# A minibinder against acyl-CoA thioesterase

The starting design is an 89-residue minibinder that lays its sheet and neighbouring loops against an acyl-CoA thioesterase from Actinomycetes.

Target sequence: MSTPPTVDDYPVQVGQQVRWSDVDMYGHVNNIVYYGWFDTAINTWLQAEAGVEPVSADAIGVVGESACSYENEVGLGDEVTIGLAVREVGRSSITYALAAFVDGRRAALGHWVHVYVARDGSGVTRVPARIAGVAESARADVPVVTLRKL

Starting binder: SVEAFIAEFGLEYDEDESDENKQADYFIKDVTLGSGRKIKVDVAVEKLPGDKIQYYLIFFDADGETAESIFVSDDLDEVSAKIKERIAQ

Predicted starting complex, target first:
């Protein structure tokens, strides 16, 4: 039985505080703030679950692709929950799907692709095995960002 | 043993991957399944503190680009059984 996804459909959930500086003069969270929320959710989760040490890791996940779509506004005083799931694990990349929720309503969707590169500058490298394993544990079939045709 | 496991499945050490990702040693083998479909079997062997070993079994599509599934275990017998199960499909 298919119902609209809720925050509970996401394997990983992170609380997010709305700061005064996140809100524009019209009382709404600026769209670029969501990028920071989604980026932080992924990296904090990887640090906690896979033991990623950003300063010393030999293989670094850099953002190769990101997109957001916006559905409902978020304001000061709202309690935001970020849902995080993995859509795909590739040889050198991980594709994440994210969503921001307020009171069960979906405010935004995020699409993030990490591409793994060697710290020494030698180029694209494989997703480290430990990271791939952690990513598999968060795999879920949740909504994706749909981009308009160009 | 790890050496016997590698030999049983004809896995080959992937020196380039292992040099690039120093977290683990990587072994790979192109395999044709019972169905006739081709995949890549990939095994990463990671040494952990306390003389523990973690195994990461990844089945890639034939092009080596997408991980169709990943199995994590500290028990080589489980990894071996998973490979045999997949090959039979």
């Amino acid at each position: 039985m298919s119902t609209p996804p809720t925050v509970d459909d996401y394997p990983v959930q992170v609380g997010q505080q709305v700061r005064w500086s996140d809100v524009d003069m019209y009382g709404h969270v600026n769209n670029i703030v969501y990028y920071g929320w989604f980026d932080t959710a992924i990296n904090t989760w990887l640090q906690a679950e896979a033991g990623v040490e950003p300063v010393s890791a030999d293989a670094i996940g850099v953002v190769g692709e990101s997109a957001c779509s916006y559905e409902n506004e978020v304001g000061l005083g709202d309690e935001v929950t970020i849902g995080l799931a993995v859509r795909e694990v590739g040889r050198s990349s991980i594709t994440y799907a994210l969503a921001a929720f307020v009171d069960g309503r979906r405010a935004a969707l995020g699409h993030w692709v990490h591409v793994y590169v060697a710290r020494d500058g030698s180029g694209v490298t494989r997703v480290p095995a430990r990271i791939a394993g952690v990513a598999e544990s968060a795999r879920a079939d949740v909504p994706v960002v749909t981009l308009r045709k160009l | 043993s790890v050496e016997a496991f590698i030999a049983e499945f004809g896995l080959e050490y992937d020196e380039d991957e292992s040099d690039e990702n120093k977290q683990a040693d990587y072994f790979i083998k192109d395999v044709t399944l019972g169905s006739g479909r081709k995949i890549k079997v990939d095994v990463a062997v990671e040494k952990l503190p306390g003389d523990k070993i973690q195994y990461y079994l990844i089945f890639f599509d034939a092009d080596g680009e997408t991980a169709e599934s990943i199995f994590v275990s500290d028990d080589l017998d489980e990894v071996s059984a998973k490979i045999k199960e997949r090959i039979a499909q």

The site is rich in arginine. Binder D14 and E17 form salt bridges with target R91, binder D42 with target R126, and binder E46 with target R130. Binder Y26, Y56, F60 and I70 supply packing, while binder E65 and A67 make backbone-to-backbone hydrogen bonds with target R91 and V89.

All structures here are modelled, and their binding effects are predicted rather than measured. Each mutant is made from the current lead, and only improvements carry forward.

## 1. I to E at position 58

Binder I58, on strand 4, only grazes target R126. When you put glutamate here, predicted affinity falls. No reliable pose emerges, though burying a charge among packing residues may be costly.

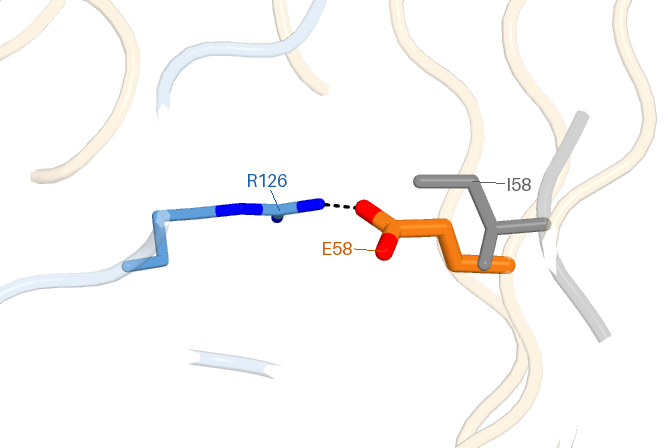
I to E at position 58 by target R126, with the old side chain gray, the new orange and the target blue. Dashes in these pictures mark polar contacts in a single prediction; the text follows the consensus of the predictions, so the two can differ.

## 2. E to R at position 46

Binder E46, on strand 3, pairs with target R130. The model gives greatly impaired binding for arginine. The binder cannot be placed with confidence, plausibly because attraction has become repulsion.

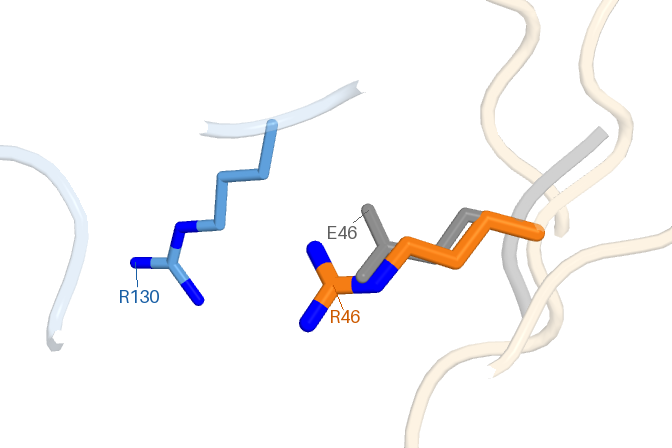
E to R at position 46, with target R130.

## 3. E to D at position 46

This replacement shortens the acid that meets target R130. Once it is made, the binder is expected to grip more loosely than the current lead. The bridge survives, but binder D14 loses target R91, so the shorter reach may shift the binder.

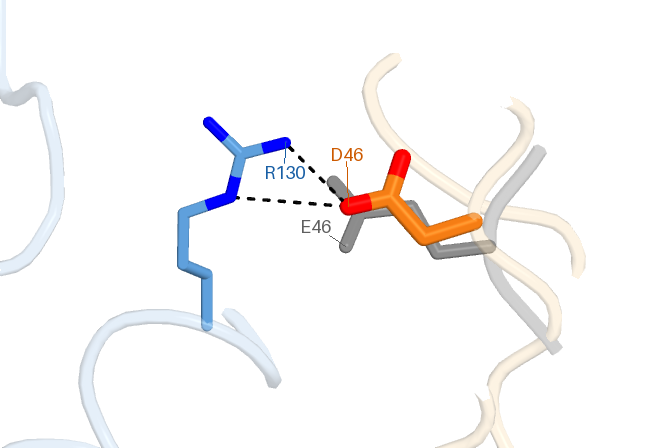
E to D at position 46, with target R130.

## 4. E to Q at position 17

Binder E17, in a loop, bridges to target R91 and rests against target R126. With glutamine, predicted affinity holds. The packing stays, while both this residue and binder D14 lose their bridges, suggesting these contribute little.

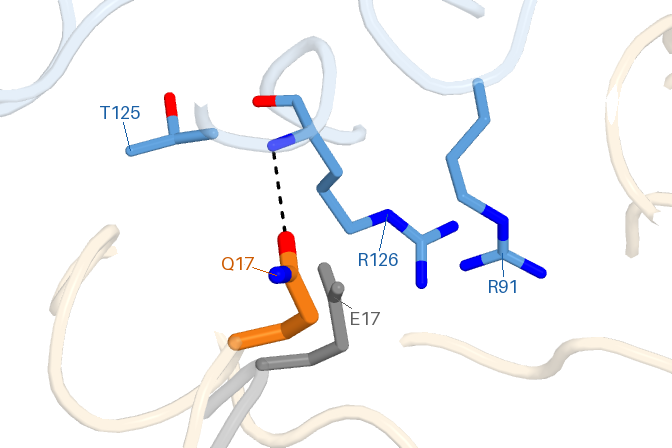
E to Q at position 17, with target R91, T125 and R126.

## 5. I to L at position 58

Leucine moves the branch point of the side chain brushing target R126. Modelled binding is severely impaired. There is no dependable pose to explain so large an effect.

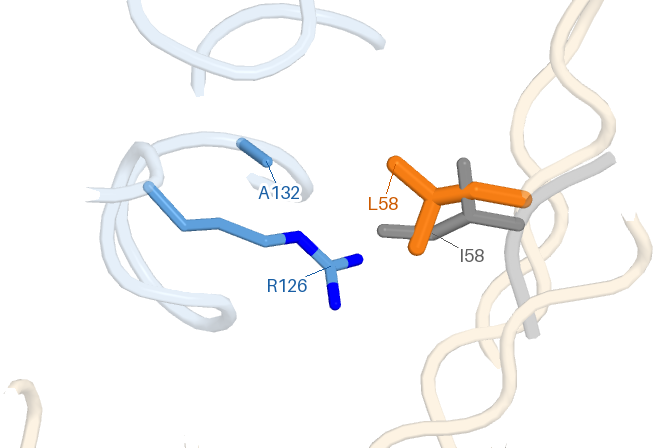
I to L at position 58, with target R126 and A132.

## 6. Y to F at position 56

Binder Y56, on strand 4, lies against target A129 and R130. Without its hydroxyl, the predicted grip is looser. Phenylalanine touches the same residues, so the contacts leave the loss unexplained.

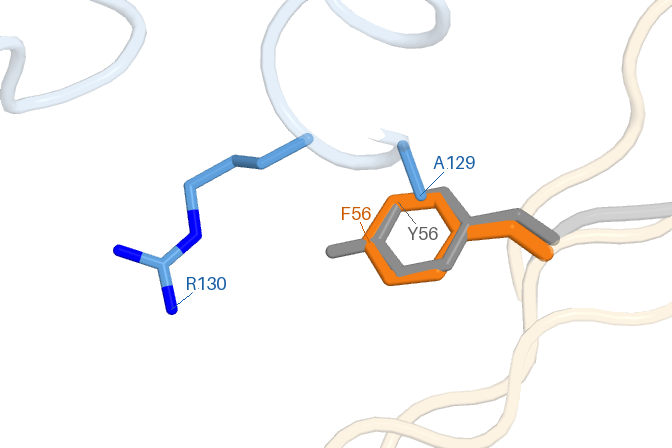
Y to F at position 56, with target A129 and R130.

## 7. E to W at position 17

A large ring replaces the acid contacting target R91 and R126. Computed affinity holds. Tryptophan leans on target T125 and R126, perhaps offsetting the lost bridges to target R91 and the lost hydrogen bond from binder T66 to target E88.

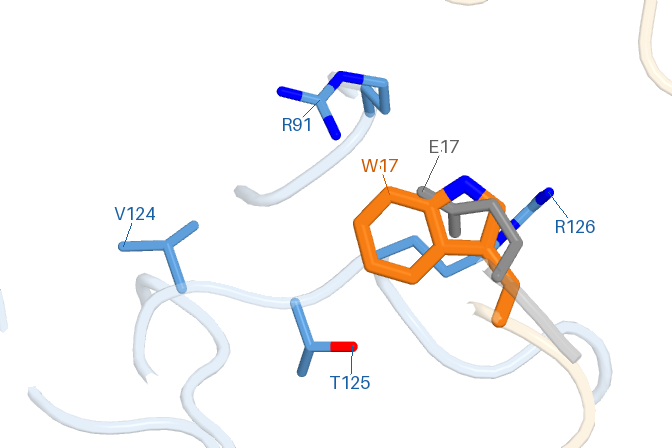
E to W at position 17, with target R91, T125 and R126.

## 8. I to Y at position 58

Tyrosine replaces the isoleucine that scarcely reaches target R126. The model gives greatly improved binding, and this mutant becomes the current lead. The ring packs against target R126 and A132, although binder Y26 lets go of target A129. It probably fills space that isoleucine leaves open.

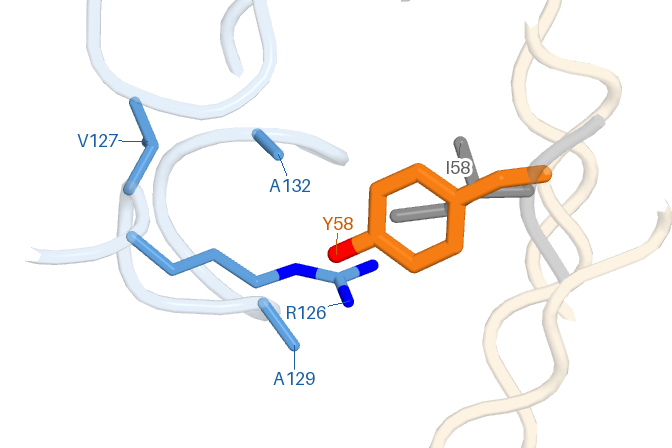
I to Y at position 58, with target R126 and A132.

## 9. Y to F at position 56

Binder Y56, now beside binder Y58, still meets target A129 and R130. With phenylalanine, the binder is predicted to grip about as tightly as the current lead. The packing persists, and the hydroxyl seems dispensable in this setting.

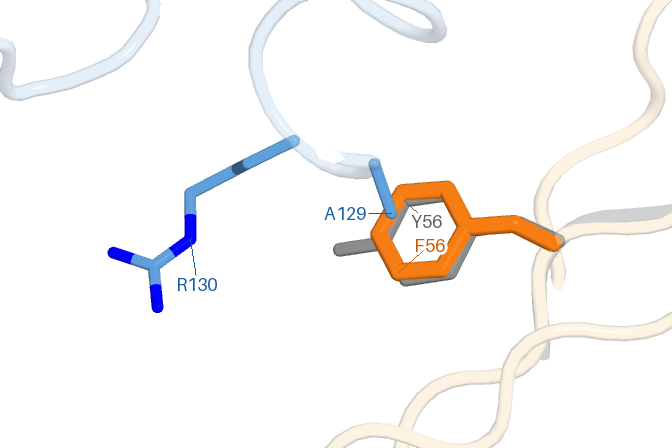
Y to F at position 56, with target A129 and R130.

## 10. V to Y at position 72

Binder V72, on strand 5, skims target G133. When you put in tyrosine, predicted affinity falls sharply. The ring presses on that glycine and may be too bulky so near the target helix.

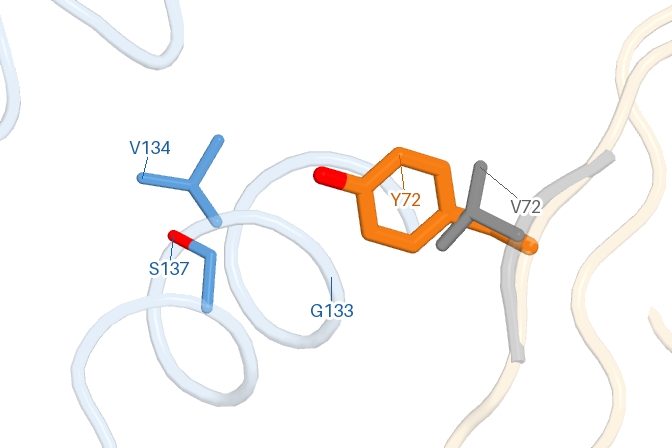
V to Y at position 72, with target G133, V134 and S137.

## 11. A to E at position 67

Binder A67 nestles against target V89, and its backbone hydrogen-bonds to target V89 and R139. Modelled binding is badly impaired with glutamate. The new residue makes no lasting contact, and binder E65 and T66 lose contacts too. The loop probably cannot seat the larger, charged side chain, despite new hydrogen bonds elsewhere.

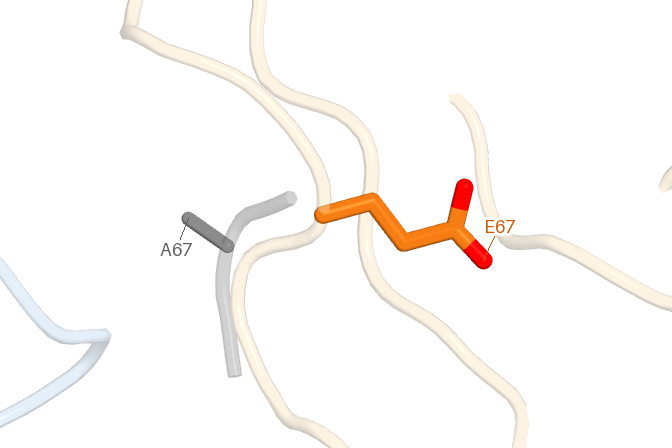
A to E at position 67, with the old binder overlaid on the new pose and no target residue near enough to draw.

## 12. L to Y at position 48

Binder L48, on strand 3, lightly touches target R130. Once tyrosine is in, the expected grip matches the current lead's. It packs against that arginine and hydrogen-bonds to it, perhaps only repaying the cost of displacing water.

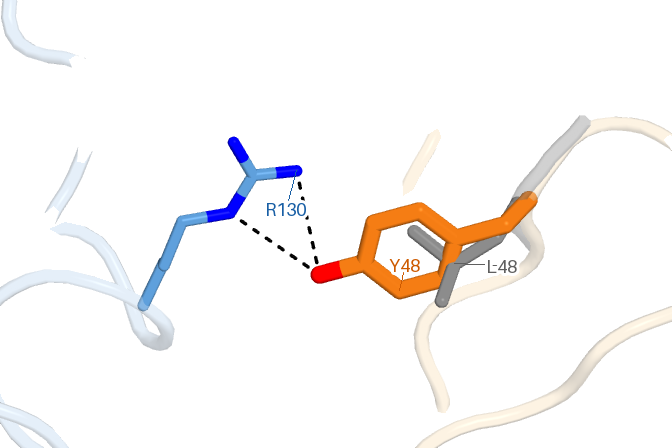
L to Y at position 48, with target R130.

## 13. D to I at position 25

Binder D25, on strand 1, has no consistent target partner. When you put in isoleucine, predicted affinity rises, and this mutant becomes the current lead, retaining Y58.

Binder I25 takes over packing against target R126 from binder Y26 and F60. Binder K22 now bridges to target D58 and binder D42 to target R91, though binder D19 nears the like charge of target D58. The gain likely reflects both the nonpolar contact and this rearrangement.

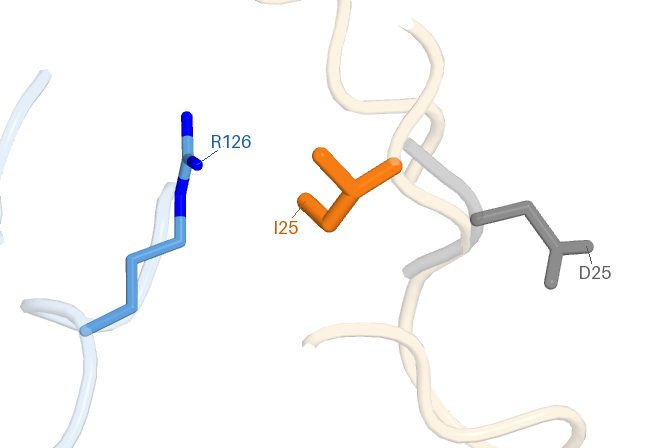
D to I at position 25, with target R126.

## 14. L to R at position 48

Arginine replaces the leucine at the fringe of target R130. The model gives essentially unaltered binding. The positive charges sit close, but solvent may screen them here.

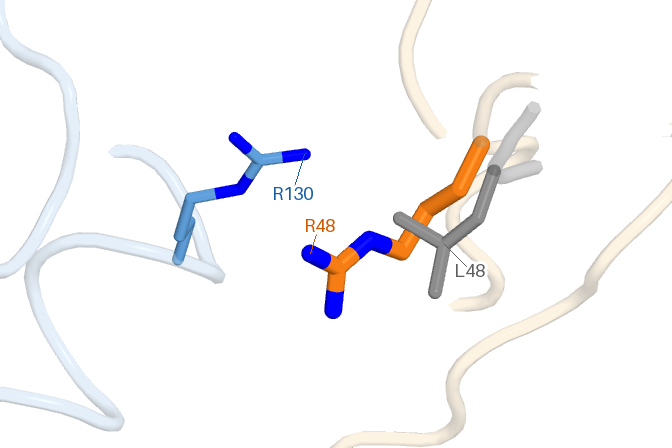
L to R at position 48, with target R130.

## 15. I to F at position 25

Binder I25 rests on target R126. With phenylalanine, the predicted grip is looser than the current lead's. The ring finds no stable contact, binder Y26 and F60 return to that arginine, and binder K22 loses its bridge. Shape seems to matter beyond hydrophobicity.

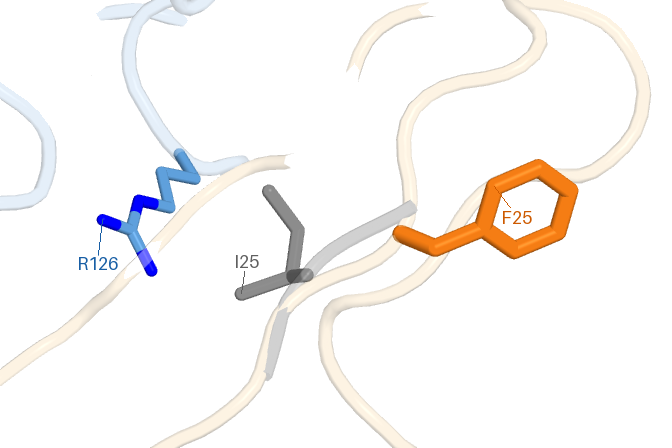
I to F at position 25, with target R126.

## 16. K to F at position 22

Binder K22, on strand 1, pairs with target D58. Put phenylalanine there and computed affinity drops steeply. The ring touches target D58, A59 and T125, but binder I25 leaves target R126 and binder Q23 loses its hydrogen bond to target A129. The new packing apparently cannot replace these contacts and the bridge.

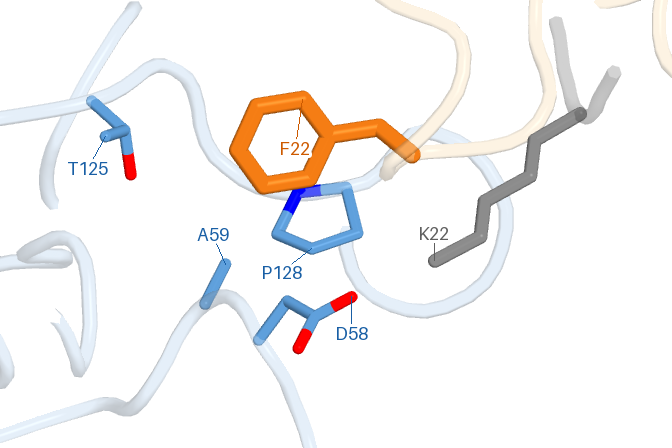
K to F at position 22, with target D58, A59 and T125 and the old binder overlaid on the new pose.

## 17. Y to I at position 58

Binder Y58 spans target R126 and A132. Restoring isoleucine greatly impairs modelled binding. It hardly reaches the arginine, and binder K22, Q23 and I25 lose contacts, suggesting that tyrosine also helps seat strand 1.

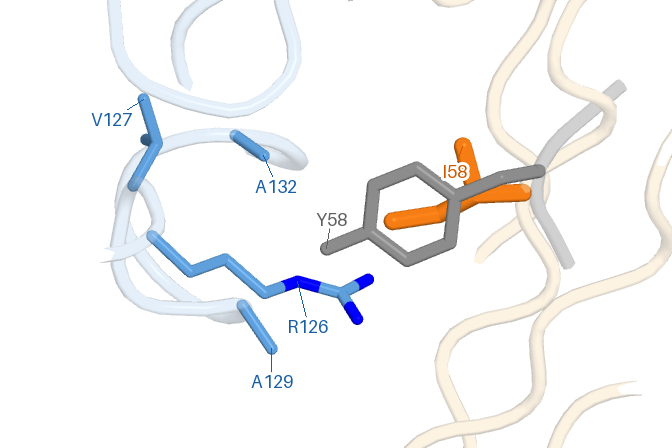
Y to I at position 58, with target R126 and A132.

## 18. Y to F at position 56

Binder Y56 now covers target G133 as well as A129 and R130. Once the hydroxyl goes, the binder is expected to grip far more loosely than the current lead. The glycine contact disappears, as do binder K22's bridge and I25's packing. This arrangement may depend more on tyrosine's full reach than the earlier ones do.

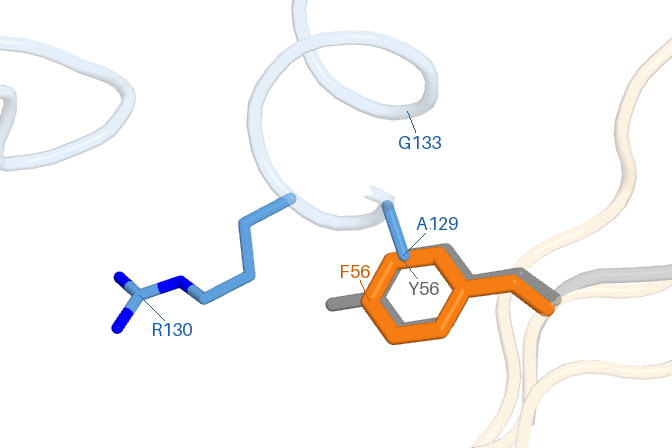
Y to F at position 56, with target A129, R130 and G133.

## 19. Y to W at position 56

Tryptophan enlarges the ring facing target A129, R130 and G133. Predicted affinity falls a long way. No convincing pose results, so crowding against the helix is only a guess.

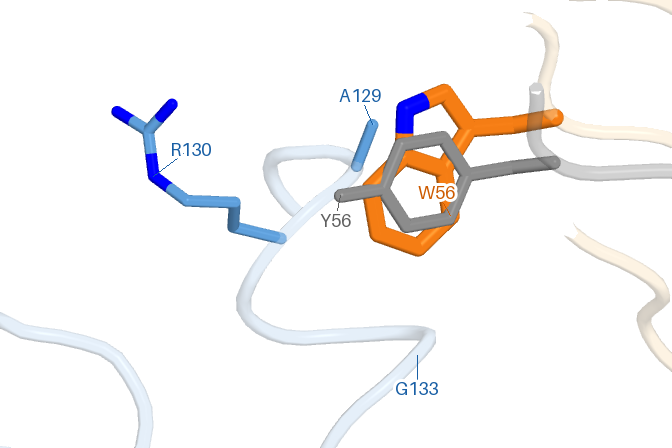
Y to W at position 56, with target A129, R130 and G133.

## What this target wants

The best design is mutant 13, combining I to Y at position 58 with D to I at position 25. Its interface is confidently modelled, and its predicted binding is far better than the starting design's.

Final binder: SVEAFIAEFGLEYDEDESDENKQAIYFIKDVTLGSGRKIKVDVAVEKLPGDKIQYYLYFFDADGETAESIFVSDDLDEVSAKIKERIAQ

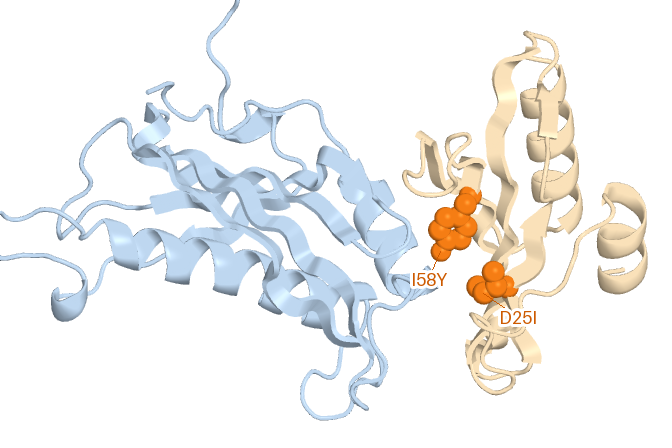
The final complex, with the target pale blue, the binder pale orange and binder I25 and Y58 as orange spheres.

The predictions favor well-fitted packing from target R126 to G133, supplied by binder I25, Y58 and Y56. Around this they favor complementary charges, with binder E46 facing target R130 and binder K22 facing target D58. Alanine suits binder position 67, where the loop backbone meets the target strand. Binder D42, F60 and I70 also make contacts but are untested, while positions 17 and 48 tolerate the replacements tried.

On the binder, the predictions argue against shortening or reversing the acid at 46, glutamate at 58 or 67, aliphatic residues at 58, phenylalanine at 22 or 25, and tyrosine at 72. At 56 they disfavor tryptophan, and even losing the hydroxyl ranges from harmless to very costly, depending on the surrounding residues.